# Shaping a minibinder against a YqcC family protein

A lone arginine stands among the mostly nonpolar side chains of our binding site, on a YqcC family protein from Oceanospirillales. Facing it is an 89-residue helical minibinder.

Here is the target: MTTGRNHISMLLVDLRVEMERLDLWSEHYPSEEAMASVEPFAVDTMDLEQWLQFFFIARLQAILDAQAPLPASCEIAPYAEQRFQDRADTTNLIRIIQKIDAAVTESK

And here is the starting binder: SNFLDLIFDLLIEYLEAVINKEGFKANRLTEKLAELLVERKDELIKKSPSGKKVYEFFFEKFYLFVPSKEEAKEYLEEVKRMYKEYKGQ

Here is the predicted structure of the unmutated complex.
């Protein structure tokens, strides 16, 4: 069944496009120290949008490219809702993240 | 057989690094583990029950989302159980 992983791949494109539209896609790579966080979502060293761009998308794409197992659960949307609660133009971004959470969780 | 010994040793080292908050070491180990596991995916899945289990466990539990310290302690015990089963085969 190709729909789950193909759907995730399409959603990652949607995520990047929406982040670019919102000026959340950065040209500046986080420091090596920030990338070495051992906290969930690197919450101690970077913003959620940095983690999405430089860690999550890259690693999830690597999983898809290798046809490796997907994680058992994906729960980014609650944090995204909290992160962007004061930025009204993020409704579509949150929706894309919700779709990614669901697609990863359902496709295992 | 030396390959799975290496993988188990690296997994234990990774989980200990997470528990001890050794971020640079943990990050390097996840990247190295992913590379090694993907390179020999077909061998692991088709020829070794222990290899299949560790391949799936790594990607399902460690690669995309860093475990909490508490989760890392639980996963360390599970990896040690897998290693013991492998050595008993």
């Amino acid at each position: 069944m190709t729909t789950g992983r193909n759907h995730i791949s399409m959603l990652l494109v949607d995520l990047r496009v929406e982040m670019e539209r919102l000026d959340l896609w950065s040209e500046h790579y986080p420091s090596e120290e920030a990338m070495a966080s051992v906290e969930p979502f690197a919450v101690d060293t970077m913003d959620l949008e940095q983690w999405l761009q430089f860690f999550f998308i890259a690693r999830l794409q690597a999983i898809l490219d290798a046809q490796a197992p997907l994680p058992a659960s994906c729960e980014i949307a609650p944090y995204a809702e909290q992160r962007f609660q004061d930025r009204a133009d993020t409704t579509n971004l949150i929706r894309i993240i919700q779709k990614i959470d669901a697609a990863v969780t359902e496709s295992k | 057989s030396n390959f799975l010994d290496l993988i188990f040793d690296l997994l234990i080292e990774y989980l200990e690094a997470v528990i001890n908050k050794e971020g640079f070491k943990a990050n390097r180990l996840t990247e190295k583990l992913a590379e090694l596991l993907v390179e020999r995916k077909d061998e692991l899945i088709k020829k070794s029950p222990s290899g299949k289990k560790v391949y799936e466990f790594f990607f399902e539990k460690f690669y995309l989302f860093v475990p909490s310290k508490e989760e890392a302690k639980e996963y360390l015990e599970e990896v040690k159980r897998m290693y013991k089963e492998y050595k008993g085969q």

All structures and effects on binding are computed, and none has been tested by experiment. Each step makes replacements in the incumbent, the best binder so far.

## Step 1: E31W/E60F

Binder E31, in helix 2, grazes target R59, while E60, in helix 3, skims the target's P69 to A72 loop. According to the structural model, E31W/E60F decreases binding. F60 rests on target P69, but binder K41 loses a hydrogen bond and Y55 a contact, perhaps outweighing that gain.

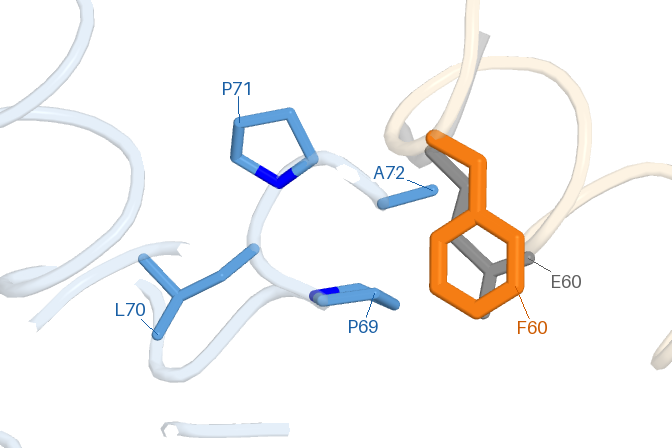
E60F beside target P69 to A72, with the old side chain gray, the new one orange and target residues blue. These views use one predicted model apiece and draw its polar contacts as dashes; the text follows the consensus of the predictions, so the two can differ.

## Step 2: F59M/Y63L

Binder F59, in helix 3, covers target A68 and P69; loop residue Y63 lies against target R59 and I63. Carrying F59M/Y63L, the binder is predicted to be greatly impaired. L63 keeps the backbone hydrogen bond to target R59 but stops packing there, suggesting that a broad ring suits this surface.

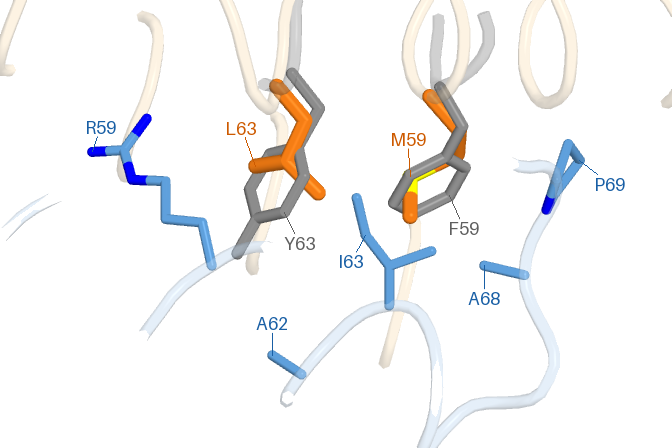
Y63L and F59M near target R59, I63, A68 and P69.

## Step 3: G23S/K41W/F59Q/Y63V

Alongside those two rings, we change helix 2: G23 brushes target A36 and V38, and K41 hydrogen-bonds to the target backbone at A66 and Q67. Predicted affinity turns out much lower. W41 gives up those bonds, and polar Q59 scarcely reaches the target; either loss could contribute.

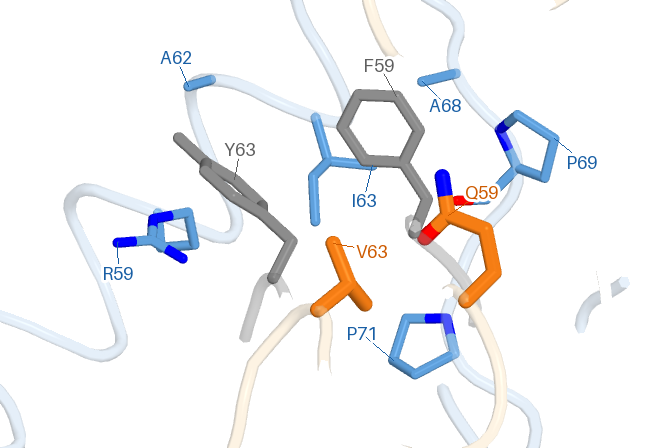
Y63V and F59Q near target R59, I63, P69 and P71.

## Step 4: F24Y/Y55L/F59I/L64Y

Binder F24, in helix 2, meets target E32, E33 and A36. Helix 3's Y55 and F59 cover target A68 and P69, and loop residue L64 nestles among target F56, R59, L60, I63 and P71. The model has these replacements sharply decreasing binding. Neighboring binder F65 loses target P71 and C74, so bulky Y64 may displace the loop.

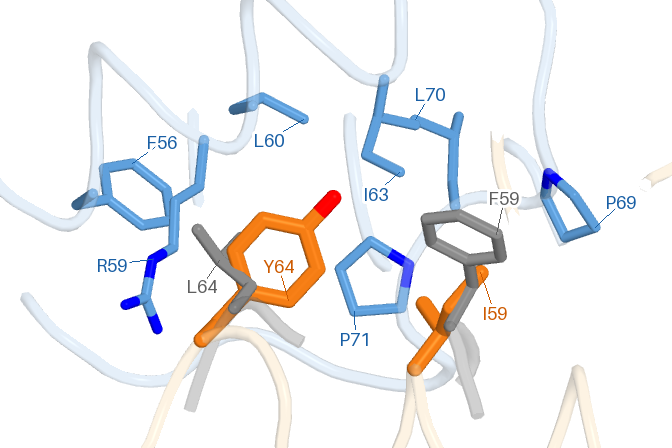
L64Y and F59I among target F56, R59, L60, P69 and P71.

## Step 5: F59L/E60K/Y63R/L64M

These four binder residues, in helix 3 and the following loop, face target R59, I63 and the stretch around P69. Relative to the incumbent, this binder is expected to be severely impaired. No reliable bound arrangement emerges, so we have no contacts to explain why.

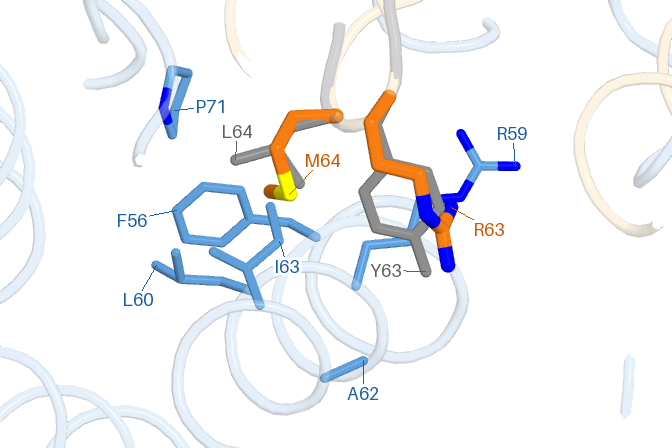
L64M and Y63R with target F56, R59, I63 and P71.

## Step 6: F24W/N27V/E31R/E60D

Binder F24 and its helix 2 neighbor N27 share target A36, while E31 and E60 make only glancing contacts. Computed affinity turns out about the same, and the incumbent stays. D60 hydrogen-bonds to the backbone of target A72, but W24 loses target E33; gains and losses may cancel.

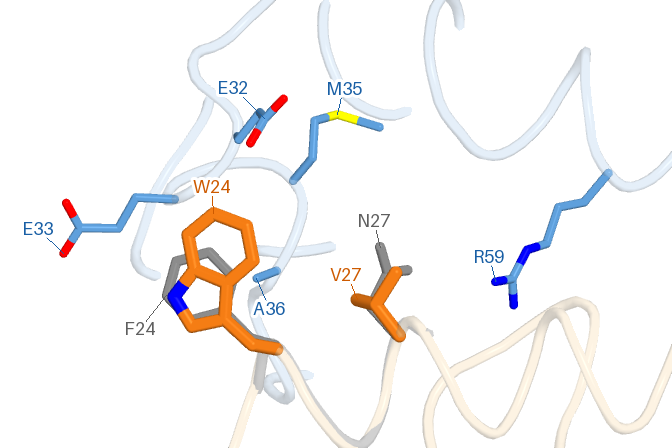
F24W and N27V near target E32, E33, M35 and A36.

## Step 7: G23V/F24R/T30K/K61V

Binder G23 and F24 face target A36, T30 in helix 2 hydrogen-bonds to target R59, and K61 in helix 3 has no steady partner. In the model, this combination greatly decreases binding. R24 forms a salt bridge with target E32, but K30 puts positive charge beside target R59, a likely penalty. V23 also adds bulk against target A36 to V38.

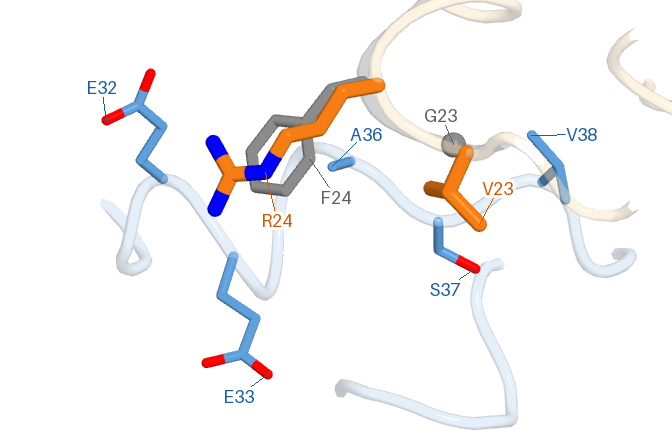
G23V and F24R beside target E32, E33 and A36 to V38.

## Step 8: N27L/V66T

Binder N27 touches target A36, and loop residue V66 touches target V38. Carrying N27L/V66T, the binder is improved in predicted binding and becomes the incumbent. L27 adds target M35, plausibly a good nonpolar match, while T66 keeps target V38 and adds E39. Either replacement could be responsible, and both go forward.

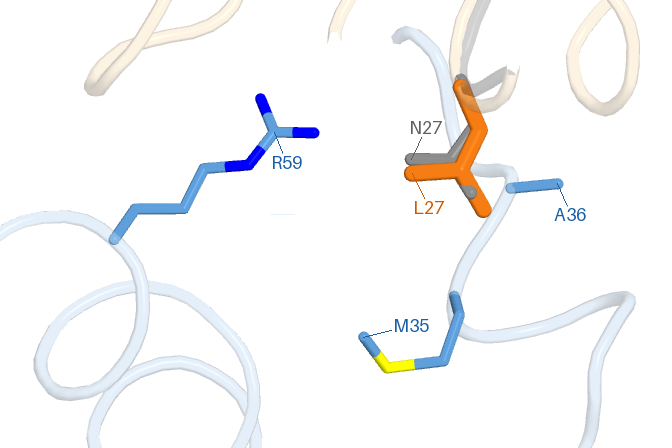
N27L with target M35, A36 and R59.

## Step 9: L27F/E60A

Binder L27 now lies on target M35 and A36, while E60 still skims the target loop. Modeled affinity following L27F/E60A turns out lower. F27 trades target A36 for F55, and A60 no longer brushes target A72 or K108. The ring may fit less well, or the longer glutamate may be missed.

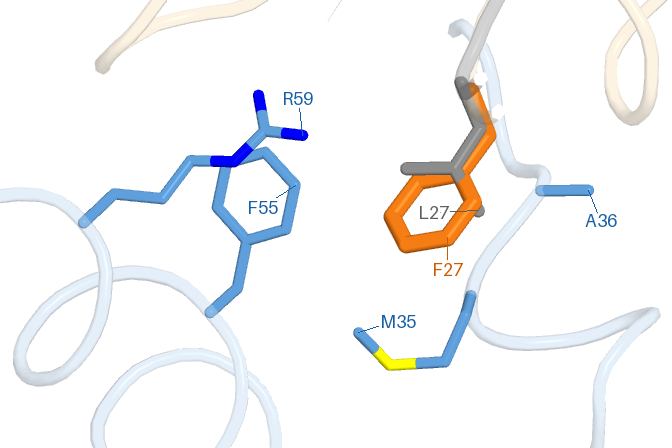
L27F among target M35, A36, F55 and R59.

## Step 10: F24N/F65V

Binder F24 covers target E32, E33 and A36, and loop residue F65 fills a pocket of target F41, W51, F56, P71, C74 and I76. According to the model, F24N/F65V decreases binding. N24 hardly makes contact, and V65 reaches only target P40, F41 and W51, probably leaving the pocket underfilled.

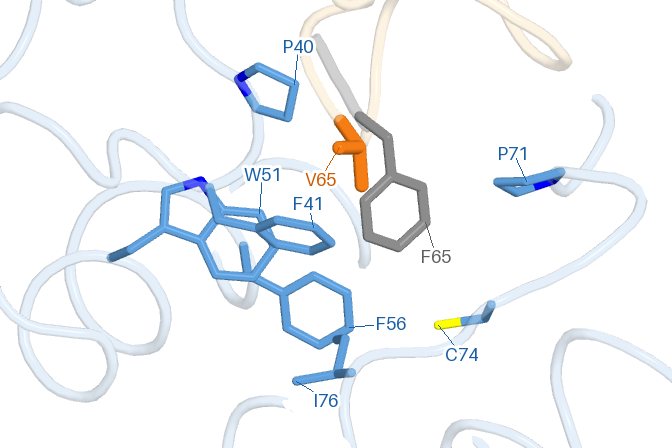
F65V among target F41, W51, F56, P71, C74 and I76.

## Step 11: K21G/L27N/T30A/F57L

Binder loop residue K21 touches target V38 and forms a salt bridge with E39. Binder L27 meets target M35 and A36, T30 bonds to target R59, and helix 3's F57 has no steady partner. This binder is predicted to be impaired. N27 takes over hydrogen bonding to target R59, apparently too little to repay the lost packing and salt bridge.

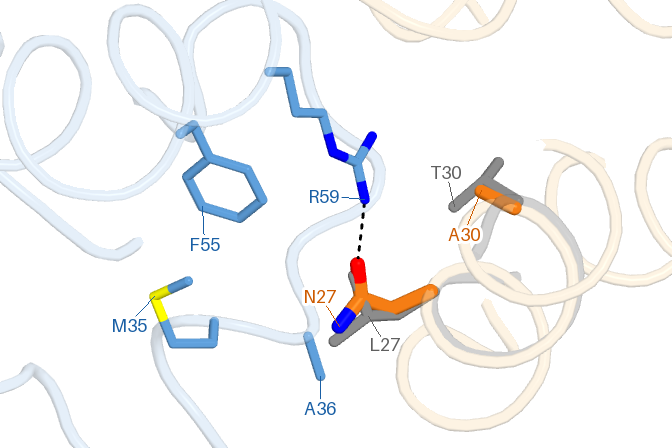
L27N and T30A near target M35, A36 and R59.

## Step 12: G23M/P67S

Binder G23 and loop residue P67 both lightly touch target V38. Expected affinity turns out far lower. M23 now presses on that valine, while binder K21 loses both its contacts, as though the new side chain crowds it out.

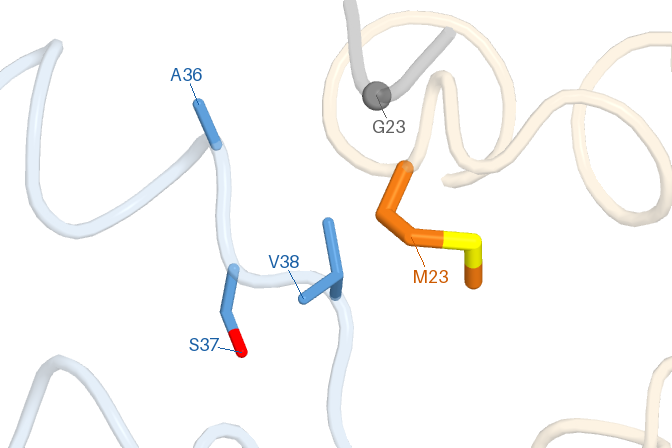
G23M beside target A36, S37 and V38.

## Step 13: G23L/E60V

Binder G23 grazes target A36 and V38, and E60 grazes the target loop and K108. The model says G23L/E60V strongly decreases binding. V60 remains peripheral, whereas L23 reaches target V38 and T45, and binder K21 again loses its partners. Crowding is once more a reasonable suspicion.

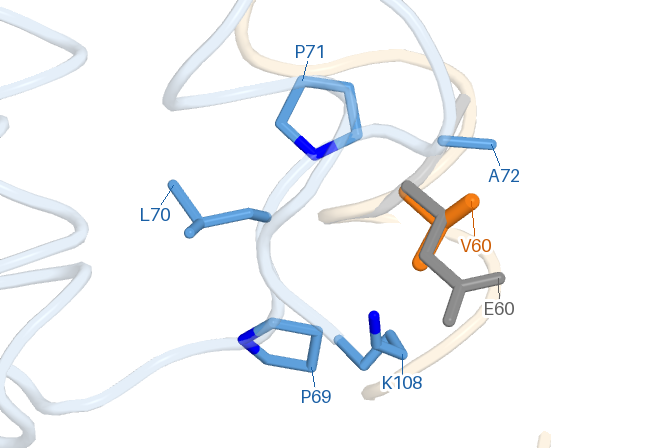
E60V near target P69 to A72 and K108.

## Step 14: G23K/F65E

Binder G23 sits by target A36 and V38, and F65 occupies the nonpolar pocket. With G23K/F65E, the binder is heavily impaired in modeled binding. K23 gains a salt bridge to target E33, but E65 makes no lasting contact, probably because burying a charge in that pocket is costly.

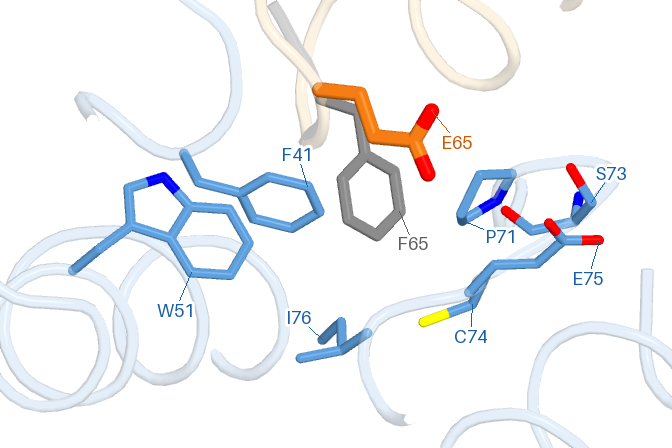
F65E with target F41, W51, P71, C74 and I76.

## Step 15: G23M/F24V/F59L/E60Y

Binder G23 and F24 face the region around target A36; F59 and E60 face the region around target P69. Predicted affinity turns out much lower. The binder cannot be placed with confidence, so the cause remains open.

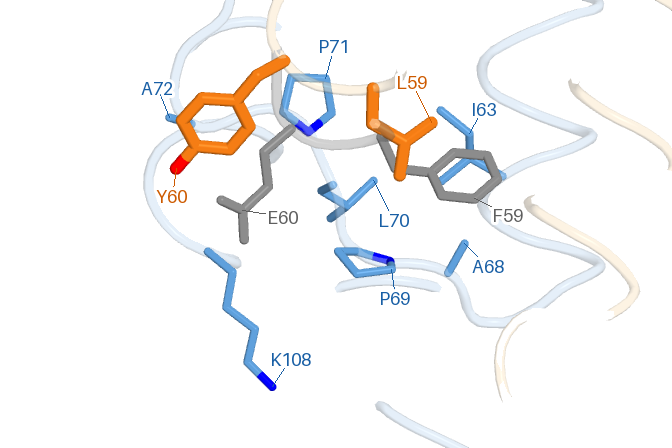
E60Y and F59L with target I63 and A68 to A72.

## Step 16: K21V/P49E/E60Q/L64V

Binder K21 pairs with target E39, P49 in helix 3 has no steady contact, E60 skims the target loop, and L64 sits between that loop and the target helix bearing R59. According to the model, these replacements increase binding, and all four enter the incumbent.

Q60 settles against target A72, with a hydrogen bond between their backbones. V21 keeps target V38 without the salt bridge. Smaller V64 releases target L60 and I63, and binder F59 picks up the latter. The binder may be seated more snugly, though we cannot credit any single replacement.

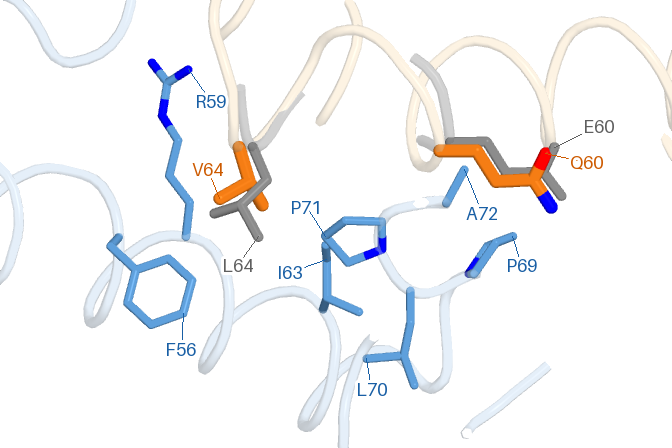
L64V and E60Q among target F56, R59, I63, P71 and A72.

## Step 17: E56D/F59R

In helix 3, binder E56 touches target P69, and F59 now spans target I63, A68 and P69. Carrying E56D/F59R, the binder is predicted to be greatly impaired. Shorter D56 hardly reaches the proline, the new arginine loses target I63, and binder T30 loses its hydrogen bond. Charge probably suits this nonpolar patch poorly.

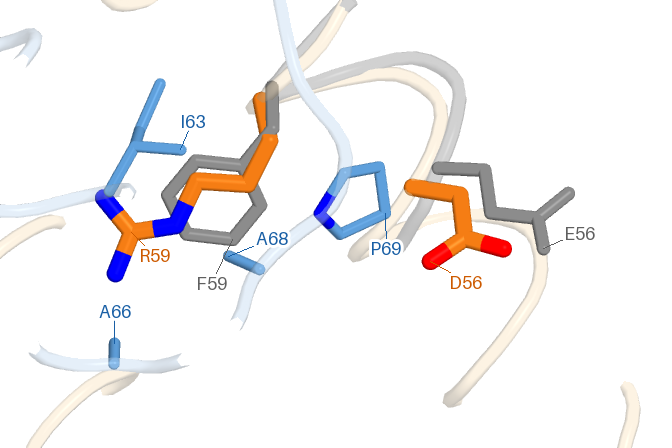
F59R and E56D near target I63, A66, A68 and P69.

## K21V/N27L/P49E/E60Q/L64V/V66T together

Our best design combines steps 8 and 16. It has a confidently modeled interface and is predicted to bind better than the start.

Here is its sequence: SNFLDLIFDLLIEYLEAVINVEGFKALRLTEKLAELLVERKDELIKKSESGKKVYEFFFQKFYVFTPSKEEAKEYLEEVKRMYKEYKGQ

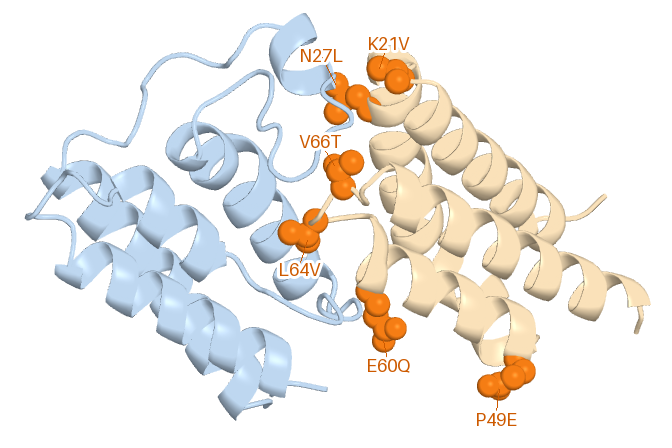
The final complex, with the target pale blue, the binder pale orange and side chains that differ from the start as orange spheres.

So what does this target want? Replacements always come in groups here, so each preference is an inference. The predictions favor a nonpolar center: binder F65 in the pocket around target W51, Y63 against target R59 and I63, and F59 across target I63, A68 and P69. Beside these rings, they favor a compact aliphatic residue such as valine at binder position 64.

Around that center, they favor leucine at binder position 27 against target M35, an aromatic at 24 over target A36, and a neutral hydrogen-bonding partner for target R59 at 30. Binder Q60 fits against target A72, while V21 and T66 share target V38, with no salt bridge required.

They disfavor removing the rings at binder positions 59, 63 and 65, putting charge into those nonpolar contacts, or bringing a positive side chain up to target R59. And they favor keeping glycine at binder position 23, since every design with a side chain there is predicted to bind far more weakly.